An isoleucine near the end of a helix lay at the heart of this site on the large ribosomal subunit protein uL23 from Mycoplasmatota, and every CDR of the starting nanobody reached it. All structures and outcomes here were computed predictions, with nothing measured at the bench.

The target: MQITDVLIKPVLTEKSYGIMMSEPKKYTFLVNPKANKNYIKQAFKAIYGVTPTAVNTKIKKPARIRTGSQNPGYSRLEKIAIITVPYGVEVAITGEKPENNESTNSK

The starting nanobody: QVQLQESGGGLVQPGGSLRLSCAASGSISSILNMGWYRQAPGKQRELVAAIYYRGNELYADSVKGRFTISRDNAKNTVYLQMNSLKPEDTAVYYCTAFDLSDFELYWGQGTQVTVSS

The two are predicted to dock like this:
């Protein structure tokens, strides 16, 4: 598994947005289910140039399958990583790079 | 949406130097980092060096002290200065750019670097 295959996309929900506003900041990503915590740290560092202080992973329960399918038990396993950065560090998850003061209000 | 144009590869003797260039064009306002990956025959692609929006740099352990990444903001171009080249540096070198707006890594077409006596 290449490091470029590890982080799939940021997860932006009310819960994940809430922990993104805490200190230290925590960021939630959908990740390759086969990736271990060390690979997740390396991939985050490759994208953002910041070494996480912690990675916590969860396996998301499979979605309910469609009735009538020949393979009804094959919903995909999803893996979510909650990535903690050092105190006072912030990374850009969405939108354009901020250039002005750090507003605490979201746009 | 991001186009990358590499140049500067070639054949060089051990201990020699090369400088790779990569110019970015297109929708570049959301690029978080630019850098270089390489792939030797029979091996996986590996990150060589990257330079980030804030100006910090990352290097693979195998190239630290020998390779230097730099950026010319006026030209939207990054350079990889490769000094003290070794046969194990032989690979195809790919310029990359990571775009925040679509969370995608963009790749150049690659340039061959061959270090041989």
């Amino acid at each position: 598994m290449q490091i470029t295959d590890v982080l799939i996309k940021p997860v932006l929900t009310e819960k994940s947005y809430g922990i993104m506003m805490s200190e230290p900041k925590k960021y939630t990503f959908l990740v390759n289910p086969k990736a271990n915590k060390n690979y997740i740290k390396q991939a985050f560092k490759a994208i953002y140039g910041v070494t996480p202080t912690a990675v916590n992973t969860k396996i998301k329960k499979p979605a309910r399958i469609r009735t009538g399918s020949q393979n009804p038990g094959y919903s995909r396993l999803e893996k979510i990583a909650i990535i903690t950065v050092p105190y006072g560090v912030e990374v850009a998850i969405t939108g354009e790079k901020p250039e002005n003061n750090e507003s605490t209000n979201s746009k | 949406q991001v186009q990358l144009q590499e140049s500067g590869g070639g054949l060089v003797q051990p201990g020699g130097s090369l400088r790779l260039s990569c110019a970015a064009s297109g929708s570049i306002s959301s690029i978080l980092n630019m850098g270089w990956y390489r792939q030797a025959p029979g091996k996986q692609r590996e990150l060589v060096a990257a330079i980030y929006y804030r100006g910090n740099e990352l290097y693979a352990d195998s190239v630290k002290g020998r390779f230097t990444i730099s950026r010319d903001n006026a030209k939207n171009t990054v350079y990889l200065q490769m000094n003290s080249l070794k046969p194990e540096d032989t690979a195809v070198y790919y310029c990359t750019a990571f775009d925040l707006s679509d969370f995608e890594l963009y790749w150049g077409q690659g340039t061959q670097v061959t270090v041989s006596s």

Residues are numbered sequentially along each chain, without an antibody numbering scheme.

The first step was N33R in CDR1, where the binder's asparagine hydrogen-bonded to the backbone of that target isoleucine, Ile47. The variant scored far below the starting design and could not be placed reliably on the target. Arginine was probably too long to make the same close approach to the backbone.

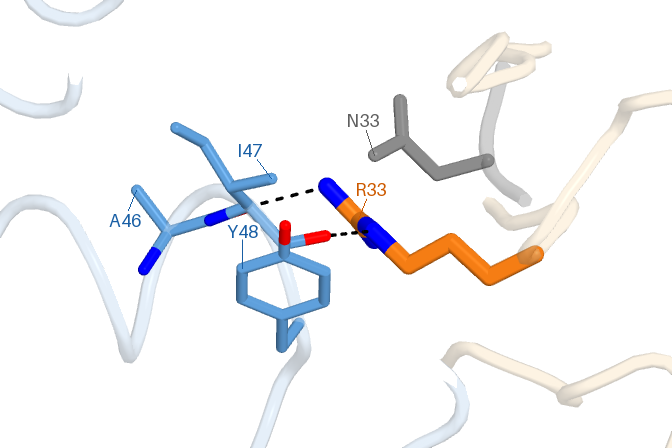
N33R is shown with the old side chain in gray, the new one in orange, and target Ala46, Ile47 and Tyr48 in blue. Each close-up shows one of several predicted models, with close polar atoms joined by dashes; the discussion ignores those that don't recur across predictions.

F103Y added a hydroxyl to a CDR3 ring that lay against target Leu7, Ile8, Lys9, Pro10 and Phe29. By the score, this was far inferior to the start. No dependable binding mode emerged, perhaps because a polar group was costly to bury in this largely nonpolar patch.

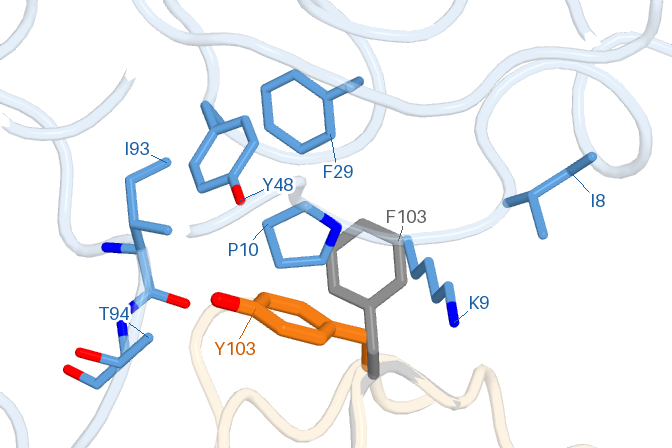
F103Y is laid onto the earlier pose, near target Ile8, Lys9, Pro10 and Phe29.

L32I moved the branch point of a CDR1 side chain that touched target Ile47 and Tyr48. It scored above the start and became the running best. The new isoleucine kept Tyr48 but no longer touched Ile47, so the contacts did not explain the gain. Branching nearer the backbone may have suited the loop's conformation.

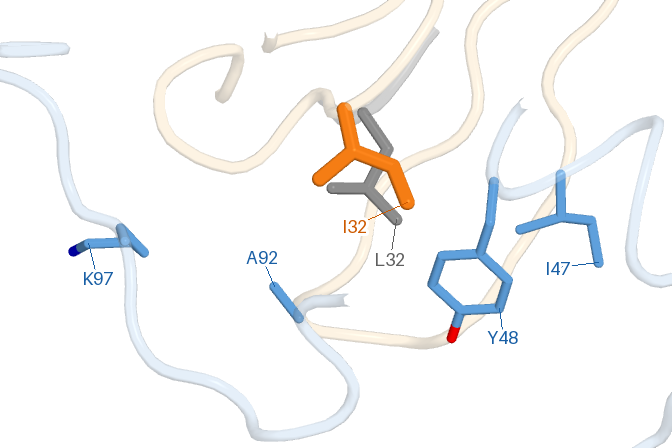
L32I appears with target Ile47, Tyr48, Ala92 and Lys97.

With L32I carried forward, F103Y was tried again on the ring facing target Leu7 through Pro10 and Phe29. It scored far below the running best. This time the complex could be read: the tyrosine held Ile8, Lys9, Pro10 and Phe29 but lost Leu7. The ring could apparently still occupy the patch, which again suggested that the hydroxyl was the burden.

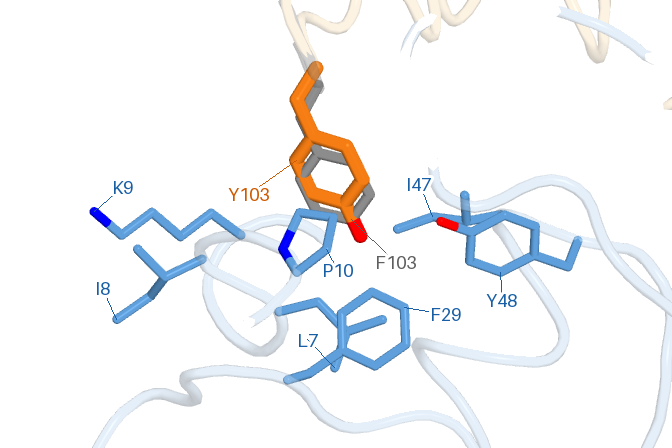
F103Y is shown among target Leu7, Ile8, Lys9, Pro10 and Phe29.

S30E put a negative charge on a CDR1 position where serine had made no lasting contact with the target. The result was far inferior to the running best by the score, and its docking was uncertain. No lost serine contact could account for this, though a larger, charged residue might have disturbed the loop.

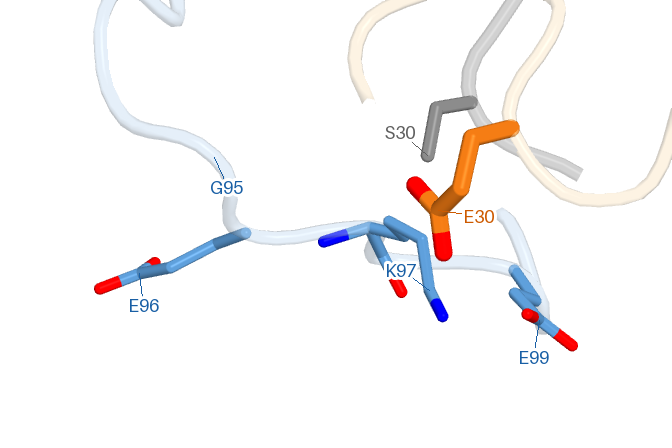
S30E is superimposed on the earlier pose beside target Gly95, Glu96, Lys97 and Glu99.

In CDR2, Y52L replaced a tyrosine that hydrogen-bonded to the backbone of target Lys45 and Ala46 while resting along Ala46 through Gly49. This variant scored far below the running best, with no trustworthy placement. Leucine remained hydrophobic but offered neither a flat ring nor a hydroxyl, a pairing that seemed well suited to the exposed backbone at a helix end.

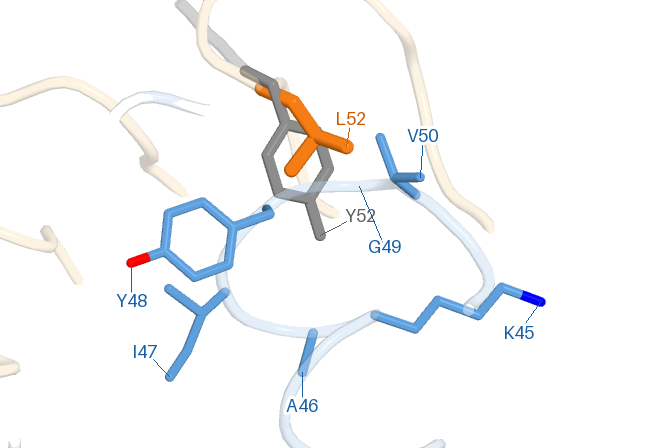
Y52L is laid onto the earlier pose alongside target Lys45 through Val50.

N33L exchanged the binder's amide at the backbone of target Ile47 for a nonpolar group of similar size. By the score it was far inferior to the running best, and the complex was poorly defined. Since both leucine and arginine had fared badly, length alone was an unlikely explanation. The position probably needed a side chain that was both short and able to hydrogen-bond.

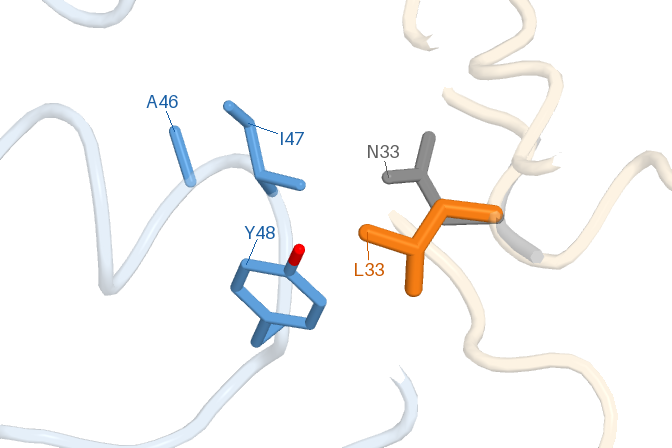
N33L is overlaid on the earlier pose with target Ala46, Ile47 and Tyr48.

Next came F98L, at a CDR3 phenylalanine that leaned on target Ile47. It scored far below the running best. The leucine touched target Tyr48 instead, and the changes spread: binder Ile32 lost Tyr48, binder Phe103 lost target Leu7 and Ile8, and binder Leu100 gained target Lys97. The ring had probably helped to position the surrounding loops as well as making its own contact.

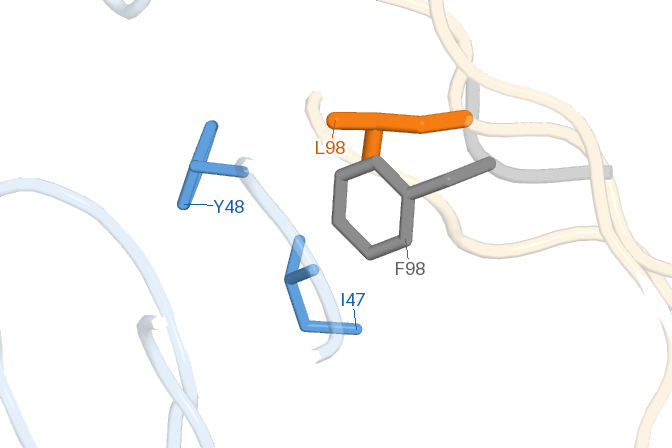
F98L is drawn beside target Ile47 and Tyr48.

R54F placed an aromatic ring in CDR2 where arginine had hydrogen-bonded to the backbone of target Glu90. The substitution proved far inferior to the running best by the score and left no convincing arrangement of the two chains. A phenylalanine side chain has no hydrogen-bond donor, so losing this polar attachment was a plausible cause.

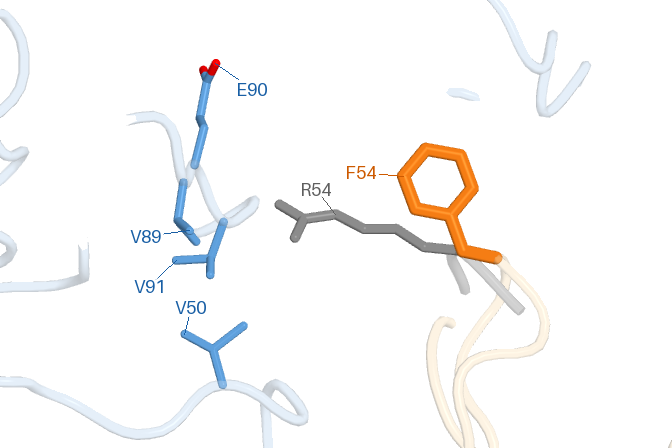
R54F is laid onto the earlier pose near target Val50, Val89, Glu90 and Val91.

Y52M revisited the binder tyrosine that covered and hydrogen-bonded to the target's helix end, from Lys45 to Gly49. The variant scored far below the running best and could not be docked with confidence. Methionine is more adaptable than leucine, but flexibility apparently did not make up for the missing ring and hydroxyl.

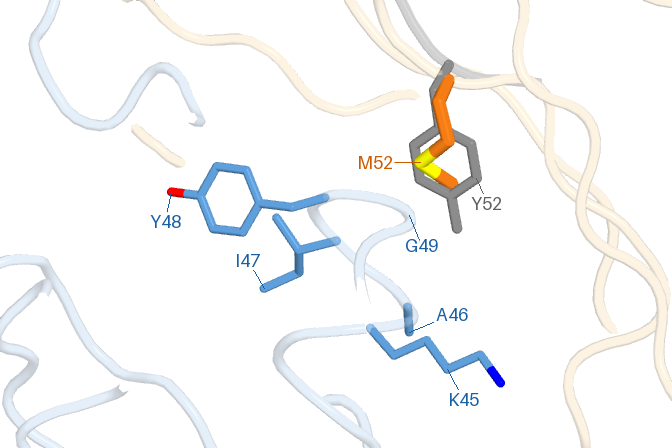
Y52M is superimposed on the earlier pose next to target Lys45 through Gly49.

R54K changed the binder's link to the backbone of target Glu90 from arginine to lysine. It scored about level with the running best, so arginine stayed. Lysine also hydrogen-bonded to that backbone. Set beside the phenylalanine result, this suggested that a long, positively charged donor was sufficient and the guanidinium group itself was dispensable.

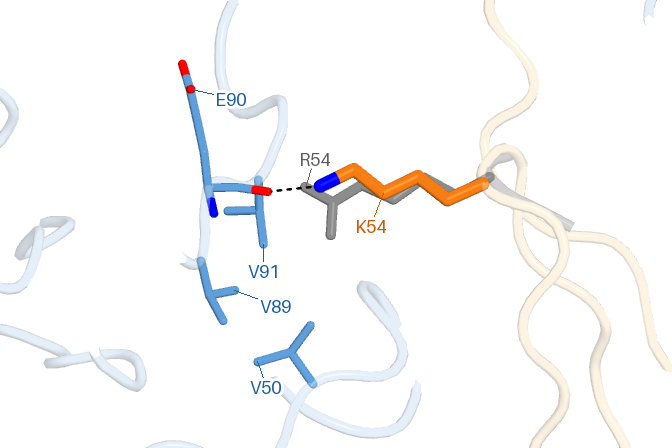
R54K appears with target Val50, Val89, Glu90 and Val91.

L105W enlarged a CDR3 residue whose only partner had been target Thr4. It was superior by the score, and L32I+L105W became the running best. The tryptophan kept Thr4 and extended to target Ala46 and Ile47, while binder Asn33 gained a hydrogen bond to the backbone of Ala46. The broad indole seemed to bridge the target's N-terminal segment and the helix end, perhaps seating the neighbouring CDR1 more firmly as well.

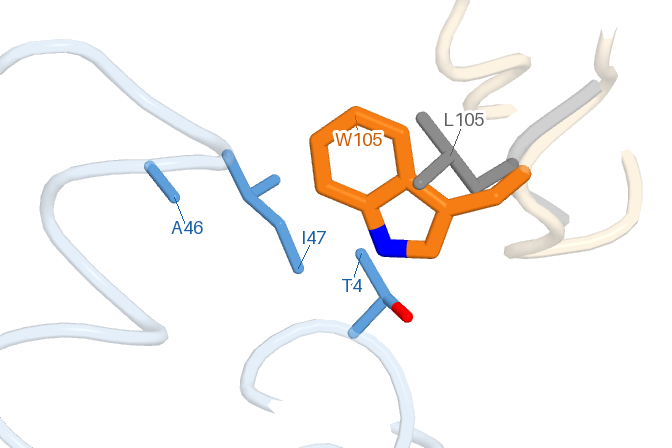
L105W is shown with target Thr4, Ala46 and Ile47.

On this new background, F103Y again modified the binder ring that sat against target Leu7 through Pro10 and Phe29. It scored far below the running best and gave no reliable complex. The presumed cost of the hydroxyl thus persisted despite the changes at binder positions 32 and 105.

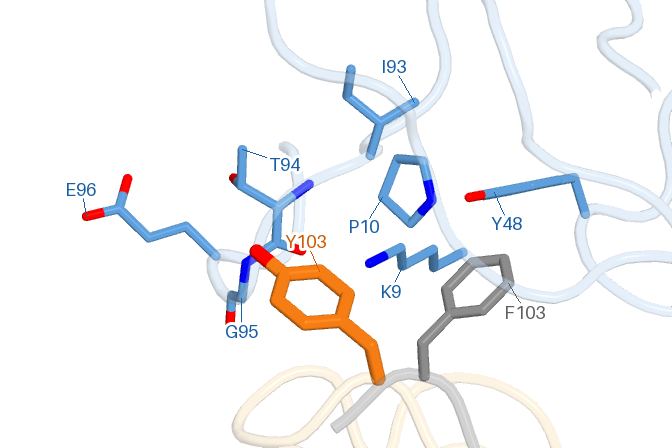
F103Y is overlaid on the earlier pose near target Lys9, Pro10, Tyr48 and Ile93 through Glu96.

F98Y made the same chemical change at the CDR3 ring that touched target Ile47. By the score it was roughly equal to the running best, and it was not kept. The tyrosine still met Ile47, although binder Phe103 lost target Leu7, Ile8 and Phe29. Position 98 therefore seemed to need a ring while tolerating a hydroxyl. Contacts of Phe103 could also be lost without an evident penalty, so their loss alone probably did not explain the F98L result.

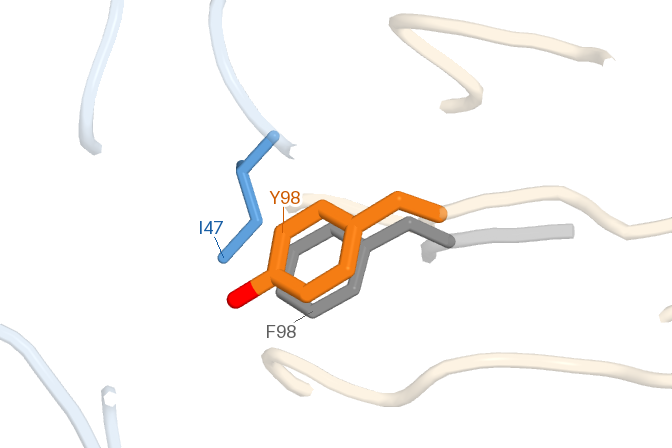
F98Y is drawn next to target Ile47.

W105T put a small polar residue in place of the binder tryptophan spanning target Thr4, Ala46 and Ile47. This was far inferior to the running best by the score, and the nanobody's placement became doubtful. Threonine presumably could not reach across that surface. The series of threonine, leucine and tryptophan was consistent with a preference for a large nonpolar face.

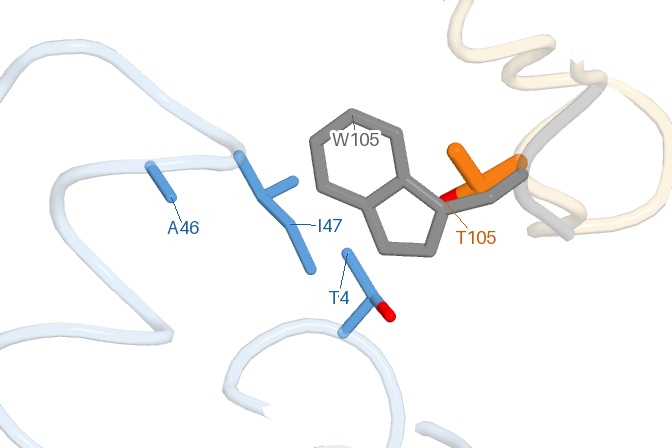
W105T is laid onto the earlier pose beside target Thr4, Ala46 and Ile47.

Y52G removed the whole CDR2 side chain that had engaged target Lys45 through Gly49. It scored far below the running best. Glycine made no persistent contact, the nanobody shifted on the target, and its framework Tyr37 came away from target Thr4. Binder Tyr52 appeared to anchor the overall orientation, although none of its replacements separated the contribution of the ring from that of the hydroxyl.

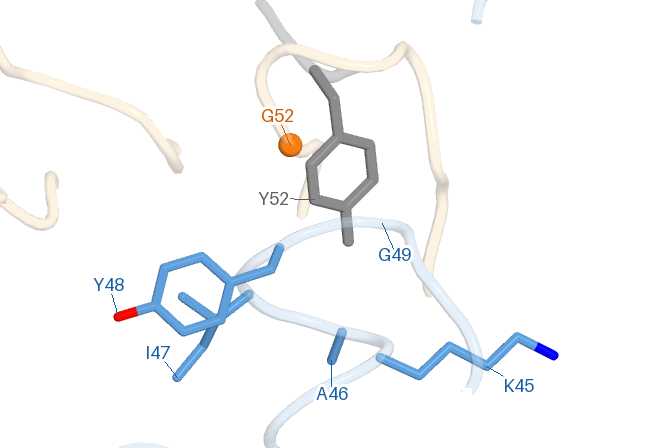
Y52G is shown alongside target Lys45 through Gly49.

I28T made a CDR1 residue smaller and more polar at a position with no consistent target contact. The variant scored about the same as the running best and was not carried forward. Threonine likewise stayed clear of the target, and the loop probably accommodated either branched side chain.

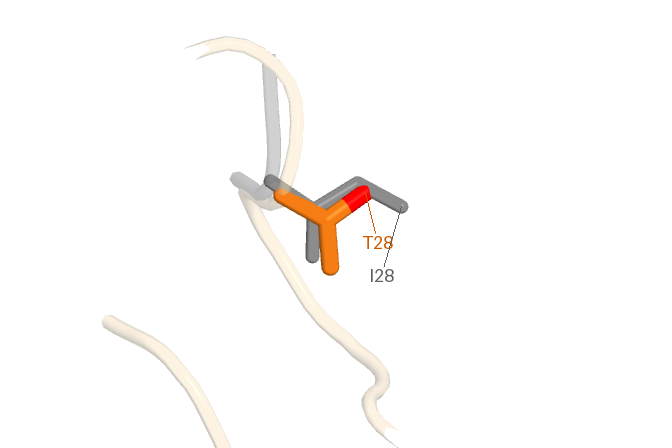
I28T is shown with no target residue near enough to be drawn.

The best design overall was L32I+L105W, which scored above the start and had an interface predicted with moderate confidence.

Its sequence: QVQLQESGGGLVQPGGSLRLSCAASGSISSIINMGWYRQAPGKQRELVAAIYYRGNELYADSVKGRFTISRDNAKNTVYLQMNSLKPEDTAVYYCTAFDLSDFEWYWGQGTQVTVSS

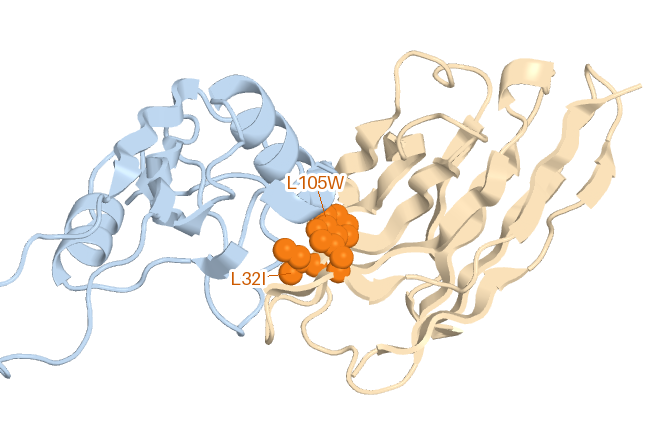
The whole final complex is shown with the target in pale blue, the binder in pale orange, and the L32I+L105W side chains as orange spheres.

Taken together, the predictions favored a binder that gripped the target's helix end, Lys45 through Gly49, with backbone hydrogen bonds surrounded by aromatic packing. On the binder, that meant tyrosine at 52, the short amide of asparagine at 33, and phenylalanine or tyrosine at 98. Isoleucine was preferred to leucine at 32, beside target Tyr48, and tryptophan was preferred at 105, where it joined target Thr4 to Ala46 and Ile47. Farther out, the predictions favored phenylalanine at binder position 103, against target Leu7 through Pro10 and Phe29, and arginine or lysine at 54 to reach the backbone of target Glu90.

The binder substitutions to avoid, by these predictions, were those that removed a hydrogen-bonding side chain at 33, 52 or 54, put arginine at 33, took the ring from 98, shrank 105, or added a hydroxyl at 103. Glutamate at 30 was also strongly disfavored, so even a position without a steady target contact was not necessarily free to change.